# Designing a minibinder against an archaeal PUA domain-containing protein

This site on an archaeal PUA domain-containing protein posed a problem of mixed chemistry. Aliphatic and aromatic side chains lay among acidic and basic residues and exposed backbone, so a binder had to cover nonpolar surface without stranding polar groups away from water.

Target sequence: MLGDLVRLRAVADYQFGRGAGDALFPSDATVEYSKNTGKPRHVEAGGALLASYRPNDGLFTLTIAGARRLLEGTGAPGYTVTILDDVVEAVEGGGNVFAKHVADAGEAIRPGDEVVVVNPGREVIAVGKALLTREEMLRFKTGAAVKVRRGRSRHR

Starting binder, with 64 residues in four helices: MEKEKLREFLEKLRDIRRKYFTSREFKKSKKGKRIKKILNKFVIEFINNPEKADEYKPLLKIFE

A model of the two together, with the target as the first chain:
Amino acid sequence: MLGDLVRLRAVADYQFGRGAGDALFPSDATVEYSKNTGKPRHVEAGGALLASYRPNDGLFTLTIAGARRLLEGTGAPGYTVTILDDVVEAVEGGGNVFAKHVADAGEAIRPGDEVVVVNPGREVIAVGKALLTREEMLRFKTGAAVKVRRGRSRHR
Amino acid sequence: MEKEKLREFLEKLRDIRRKYFTSREFKKSKKGKRIKKILNKFVIEFINNPEKADEYKPLLKIFE
């Protein structure tokens, strides 16, 4: 059982960078397993859902709470996409991030990655899937850069 | 011991992902989709069967 949390932390380190597993999944974290598959489904701590396991790729999606833990514990920009202040309201409500709204992005981001969208003050605004690399986000004048799954202000 | 094998294997997967997925166009390509499936399989297999990491490690050399 403890070995499962160690494995999940290692996957988080793979996905988000060194230290991510410890930041995202504290020692009191609990893992909910799927009754149908026996695989991890949810990781929770302190009454909050932090991450969900995706069976298709073996990686995590984050909740806003999970993203906050991750950012607070690592501070690393490698999984973050920084957006301009003037679009924060739209994005925190669930709107997608477009390339022209990206001020900066982590160098390690690859298309399909789970990313954390932040404002310039590094507050978590949203979580979602990167569609572009850093270089593409900064170079492209049009098109979506992050497909937002959840903004901090909307439940969707 | 098992933790070090875990870290080493996942570091290799991370290096492969960084090397190949340098554009949106590559990710959408036939080769990109194939490599993504292989990486997904290795991550899933390793989580569920970390003792088999030694069996998969030599196969990663096809990406070198």

All structures and binding outcomes here were predicted computationally rather than measured. Each design was made from, and compared with, the incumbent, the best design up to that point. Target residues are labelled as such, and all others are the binder's.

## Glu25 to Tyr and Lys27 to Tyr

With two tyrosines in helix 2, the design ranked better and became the incumbent. Lys27 had rested on target Pro111, whereas Tyr27 covered target Gly112 as well, plausibly because a flat ring suits a proline-glycine surface. Glu25 had only grazed target Glu136, and Tyr25 made no lasting contact. Nearby, Arg24 gained packing against target Glu136 and Phe140.

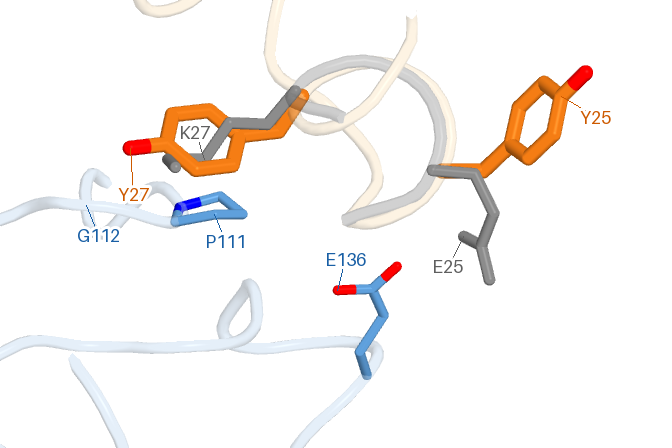
Lys27 to Tyr and Glu25 to Tyr, with old side chains in gray, new ones in orange, and target Pro111, Gly112 and Glu136 in blue. Throughout, dashed lines are the polar contacts of just the one model drawn; the text goes by what most predictions agree on, which may be fewer bonds.

## Leu6 to Met and Leu13 to Phe

These helix 1 edits gave a predicted loss and were dropped. Met6 kept the contact with target Ala10 and added target Leu2, while Phe13 lay against target Tyr14 as leucine had. The contacts did not explain the loss.

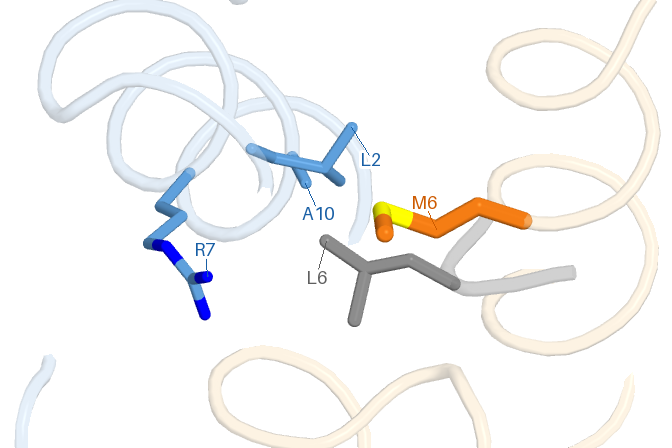
Leu6 to Met, beside target Leu2, Arg7 and Ala10.

## Arg18 to Leu, Val43 to Met and Asn48 to Asp

This design was predicted to bind better, and all three edits were kept. In helix 3, Met43 extended valine's contacts with target Tyr14 and Gly58 to target Val11 and Leu59. Asp48 formed a salt bridge with target Lys39, which asparagine had scarcely reached. In helix 1, Leu18 preserved arginine's contacts while removing a positive charge beside target Arg110. Fuller packing, better charge pairing or both could have helped.

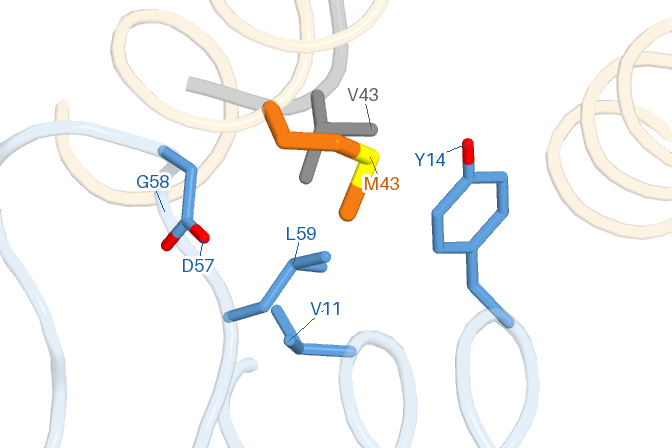
Val43 to Met, among target Val11, Tyr14, Gly58 and Leu59.

## Phe21 to Leu, Pro50 to Gln and Glu51 to Ser

A large predicted loss left the incumbent in place. In the loop after helix 1, Leu21 retained the backbone hydrogen bond to target Arg110 but lost the ring's packing there. In helix 4, Pro50 had touched target Leu2 and Arg7, and Glu51 had hydrogen-bonded to the backbone of target Leu2. Neither replacement held a contact, so the damage may have come from both regions.

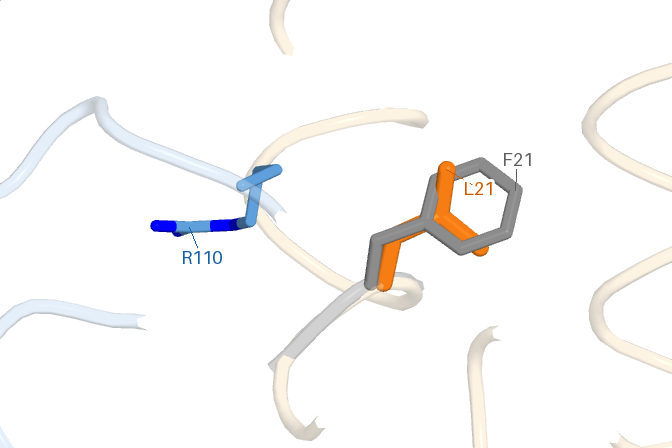
Phe21 to Leu, next to target Arg110.

## Arg7 to Lys, Leu18 to Glu and Glu51 to Asp

The design ranked worse and was set aside. Glu18 still engaged target Arg110 but gave up target Ala108, whose methyl group probably suited leucine better. The shorter Asp51 lost the hydrogen bond to target Leu2. In helix 1, Arg7 had been near the like charge of target Arg18, and Lys7 made no persistent contact.

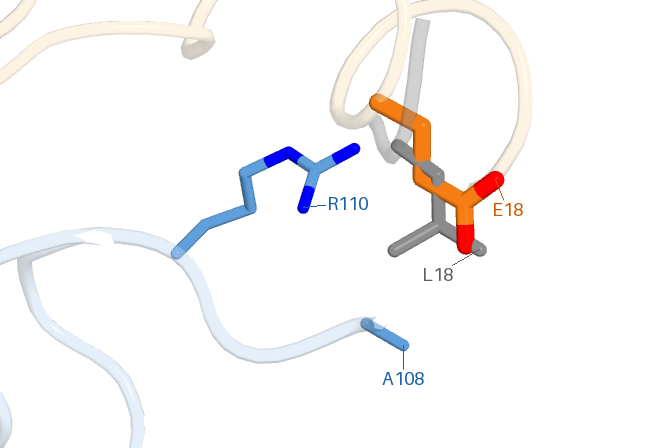
Leu18 to Glu, with target Ala108 and Arg110.

## Phe21 to Ile and Met43 to Leu

Expected to be a weaker binder, this design was not kept. Both new residues retained their predecessors' partners, but Phe46 lost target Ala10 and Val11, and Ile44 lost target Pro55. Side-chain shape may therefore have mattered through its effect on packing elsewhere.

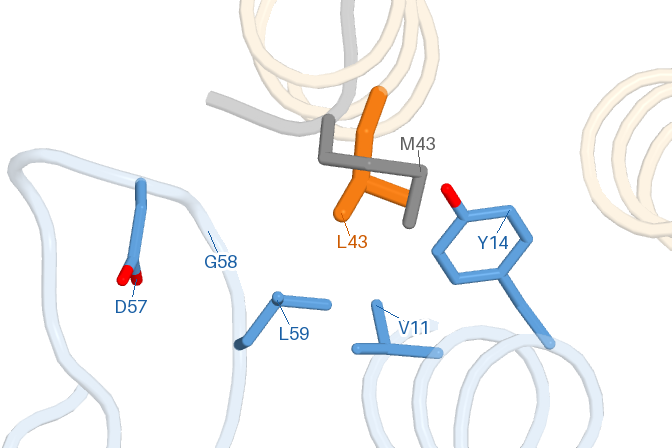
Met43 to Leu, among target Val11, Tyr14, Gly58 and Leu59.

## Arg17 to Leu and Glu51 to Leu

This pair ranked far worse, and the incumbent stood. In helix 1, Arg17 had formed a salt bridge with target Asp113, whereas neutral Leu17 leaned on target Tyr14. The backbone hydrogen bonds from Leu18 and Phe21 to target Arg110 also vanished, and Leu51 could not replace glutamate's bond to target Leu2. New nonpolar contact apparently did not compensate for these polar losses.

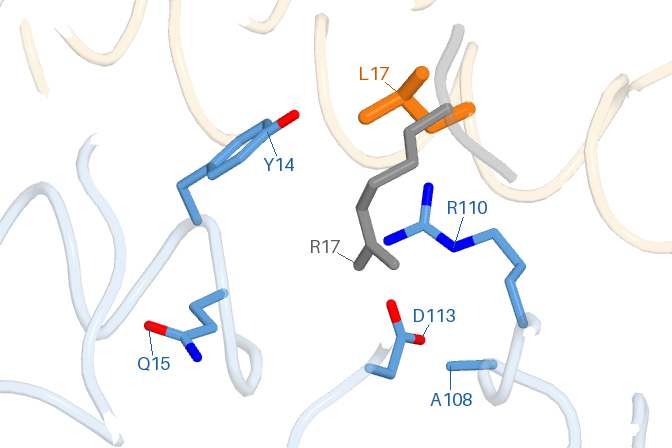
Arg17 to Leu, near target Tyr14, Arg110 and Asp113.

## Leu13 to Ala, Arg17 to Lys and Arg24 to Val

Predicted binding was essentially unchanged, and the edits were not adopted. Ala13 still reached target Tyr14, and Lys17 preserved the salt bridge to target Asp113. In helix 2, Val24 held target Leu132 and Glu136 but lost target Phe140. Together, the smaller side chains appeared to be tolerated.

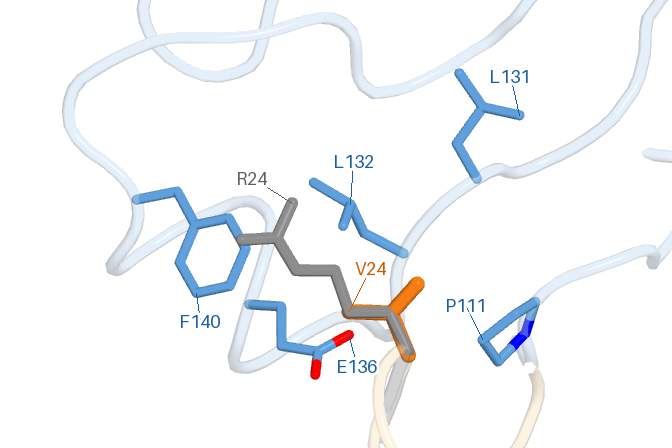
Arg24 to Val, facing target Leu132, Glu136 and Phe140.

## Arg17 to Trp and Pro50 to Ala

The design was predicted to bind far worse and was discarded. It could not be placed reliably on the target, so its contacts were unknown. Removing both the charge paired with target Asp113 and the proline against target Leu2 and Arg7 was a plausible cause.

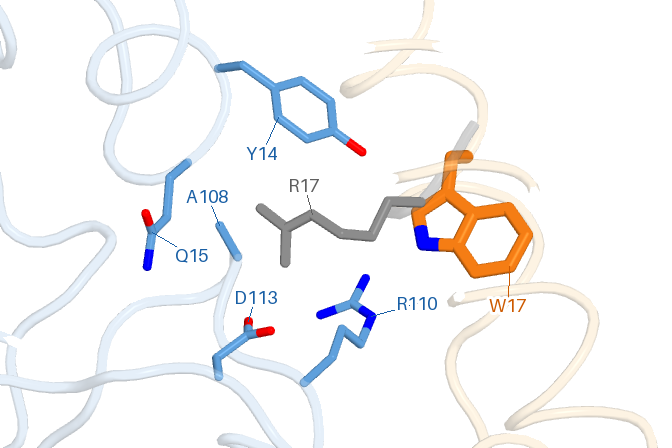
Arg17 to Trp, with target Tyr14, Arg110 and Asp113.

## Leu13 to Asn, Arg14 to Lys and Asp48 to Gln

The result was a predicted loss, so the incumbent remained. Asn13 traded packing on target Tyr14 for a hydrogen bond, and its helix 1 neighbour Lys14 kept arginine's contacts with that tyrosine. Gln48 still touched target Lys39 but lacked the charge for a salt bridge, one possible source of the loss.

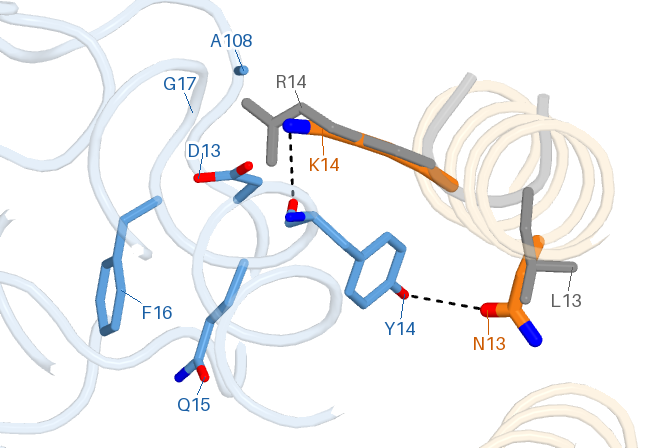
Arg14 to Lys and Leu13 to Asn, beside target Asp13, Tyr14 and Gln15.

## Arg17 to Lys, Arg24 to Lys and Asp54 to Leu

This design was expected to be a stronger binder and became the incumbent. Lys17 kept the bridge to target Asp113 and added packing against target Arg110, while Lys24 reproduced arginine's contacts. Position 54, in helix 4, had no stable target contact before or after. Elsewhere, Arg7 gained a salt bridge with target Asp13, and Phe46 reached target Arg7. No single edit could be credited.

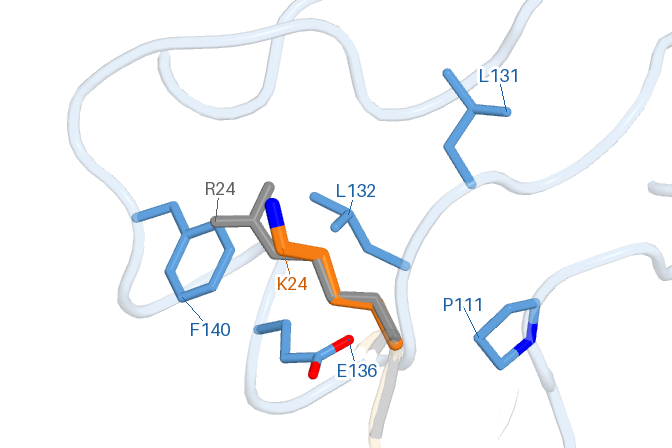
Arg24 to Lys, facing target Leu132, Glu136 and Phe140.

## Arg14 to Asn, Asn40 to Tyr and Met43 to Tyr

These edits brought a large predicted loss and were rejected. No trustworthy bound arrangement emerged. Arg14 had hydrogen-bonded to the backbone of target Tyr14 and Gln15, Asn40 in helix 3 had rested on target Asp57, and Met43 had fitted among target Val11, Tyr14, Gly58 and Leu59. Asparagine may have been too short, or the rings too bulky.

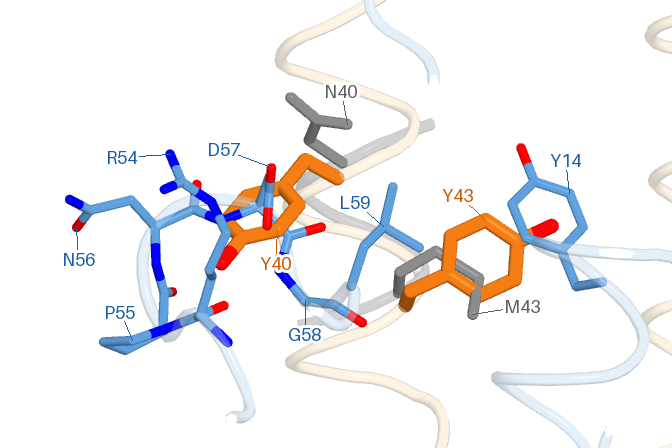
Met43 to Tyr and Asn40 to Tyr, laid onto the earlier design's pose near target Tyr14, Asp57, Gly58 and Leu59.

## Leu10 to Ala and Arg14 to Leu

The design ranked worse, and neither helix 1 edit was kept. Ala10 still met target Ala10. Leu14 stayed against target Tyr14 but had no side-chain donor for arginine's hydrogen bonds to the target backbone, which probably contributed.

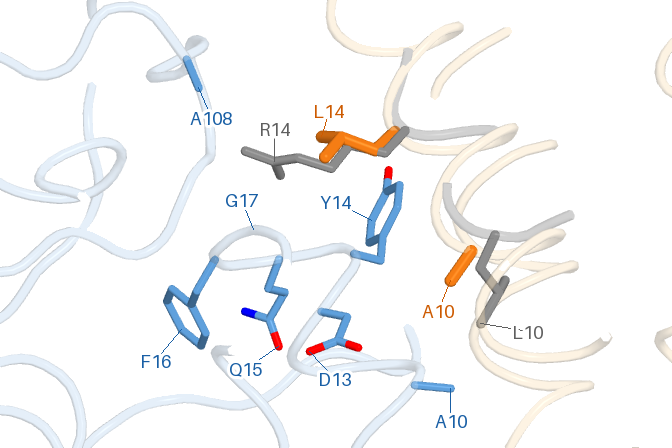
Arg14 to Leu and Leu10 to Ala, beside target Ala10, Tyr14 and Gln15.

## Thr22 to Leu, Ser23 to Lys and Leu39 to Phe

A much weaker binder was predicted, and the incumbent stayed. In the loop, Leu22 replaced threonine's glancing contacts with packing on target Glu107 and Ala108 and a backbone hydrogen bond to target Arg110. Lys23 beside it and Phe39 in helix 3 only brushed the target, like their predecessors. Lys17 lost its bridge to target Asp113, suggesting that the new loop contacts came at the expense of a more valuable one.

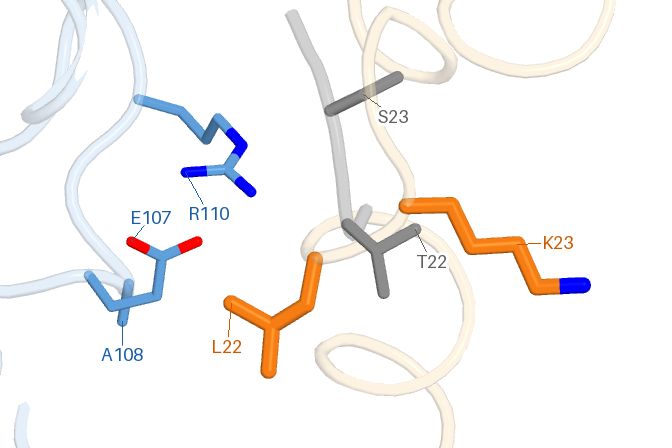
Thr22 to Leu and Ser23 to Lys near target Glu107, Ala108 and Arg110, with the old binder laid onto the new pose.

## Lys3 to Ala and Ile44 to Lys

The design ranked about level with the incumbent and did not replace it. In helix 1, Ala3 loosened lysine's contact with target Val6. In helix 3, Lys44 lost target Pro55 but kept the packing on target Asn56 and Asp57 and the backbone hydrogen bond to target Lys39. Its methylene chain may have stood in for isoleucine.

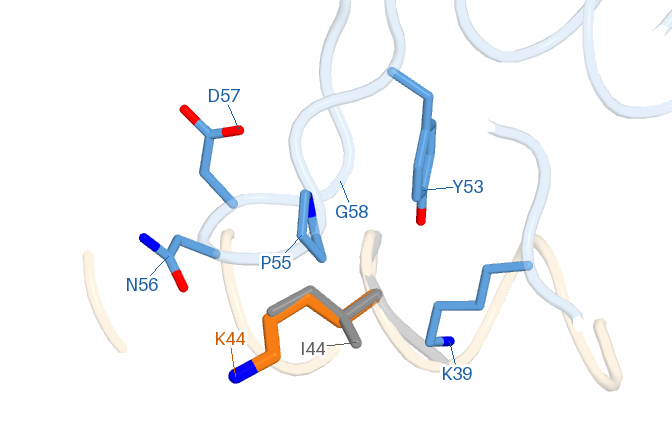
Ile44 to Lys, near target Lys39, Pro55, Asn56 and Asp57.

## Arg7 to Phe and Leu13 to Ala

This helix 1 pair gave a predicted gain and was carried forward. Phe7 gave up the salt bridge to target Asp13 and only skimmed target Val6 and Ala10, while Ala13 kept leucine's contact with target Tyr14. The contacts did not account for the gain, although alanine's preference for helices might have contributed.

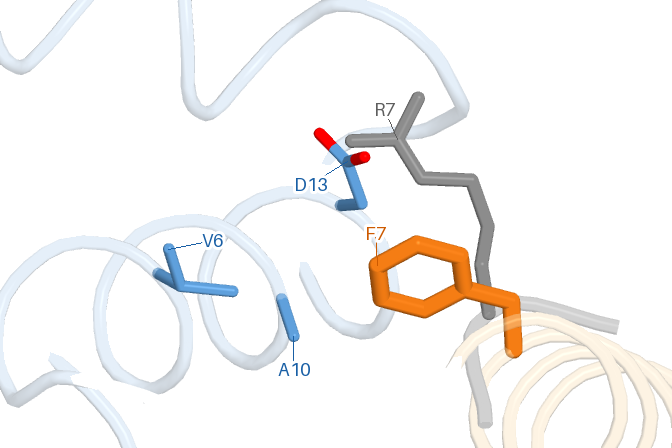
Arg7 to Phe, beside target Val6, Ala10 and Asp13.

## The accumulated edits

That last design was the best overall and ranked far better than the start. It carried Arg7 to Phe, Leu13 to Ala, Arg17 to Lys, Arg18 to Leu, Arg24 to Lys, Glu25 to Tyr, Lys27 to Tyr, Val43 to Met, Asn48 to Asp and Asp54 to Leu, and its interface was predicted with confidence.

Final sequence: MEKEKLFEFLEKARDIKLKYFTSKYFYKSKKGKRIKKILNKFMIEFIDNPEKALEYKPLLKIFE

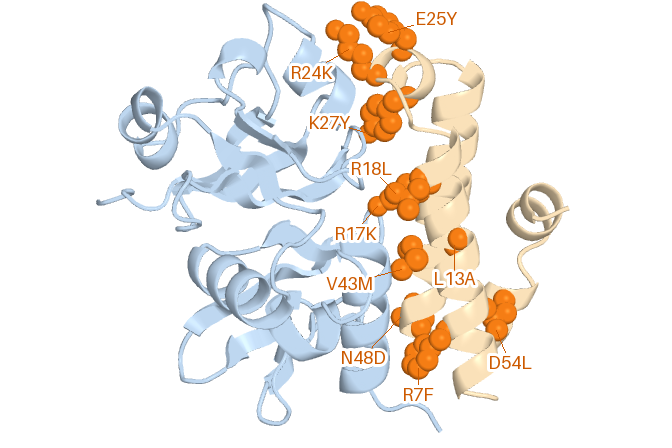
The final complex, with the target in pale blue, the binder in pale orange and side chains that differ from the start as orange spheres.

## What the predictions favored

Because edits always came in groups, the preferences at each position were inferences. For polar contacts, the predictions favored Lys or Arg at binder position 17 opposite target Asp113, Asp48 opposite target Lys39, and Arg14 against the backbone of target Tyr14 and Gln15.

For packing, they favored flexible Met43 beside target Val11 and Tyr14, supported by Phe46 and Ile47. Leu18 and Phe21 lay against target Arg110 and bonded to it through their backbones, Tyr27 covered target Pro111 and Gly112, and Lys24 reached target Leu132, Glu136 and Phe140. A small alanine sufficed at position 13.

The predictions argued against hydrophobic replacements at position 17, an acid at 18, paired aromatic rings at 40 and 43, and larger side chains at 22 and 23. Every design that replaced Arg14, Phe21, Met43, Pro50 or Glu51 ranked worse, which favored leaving those residues in place.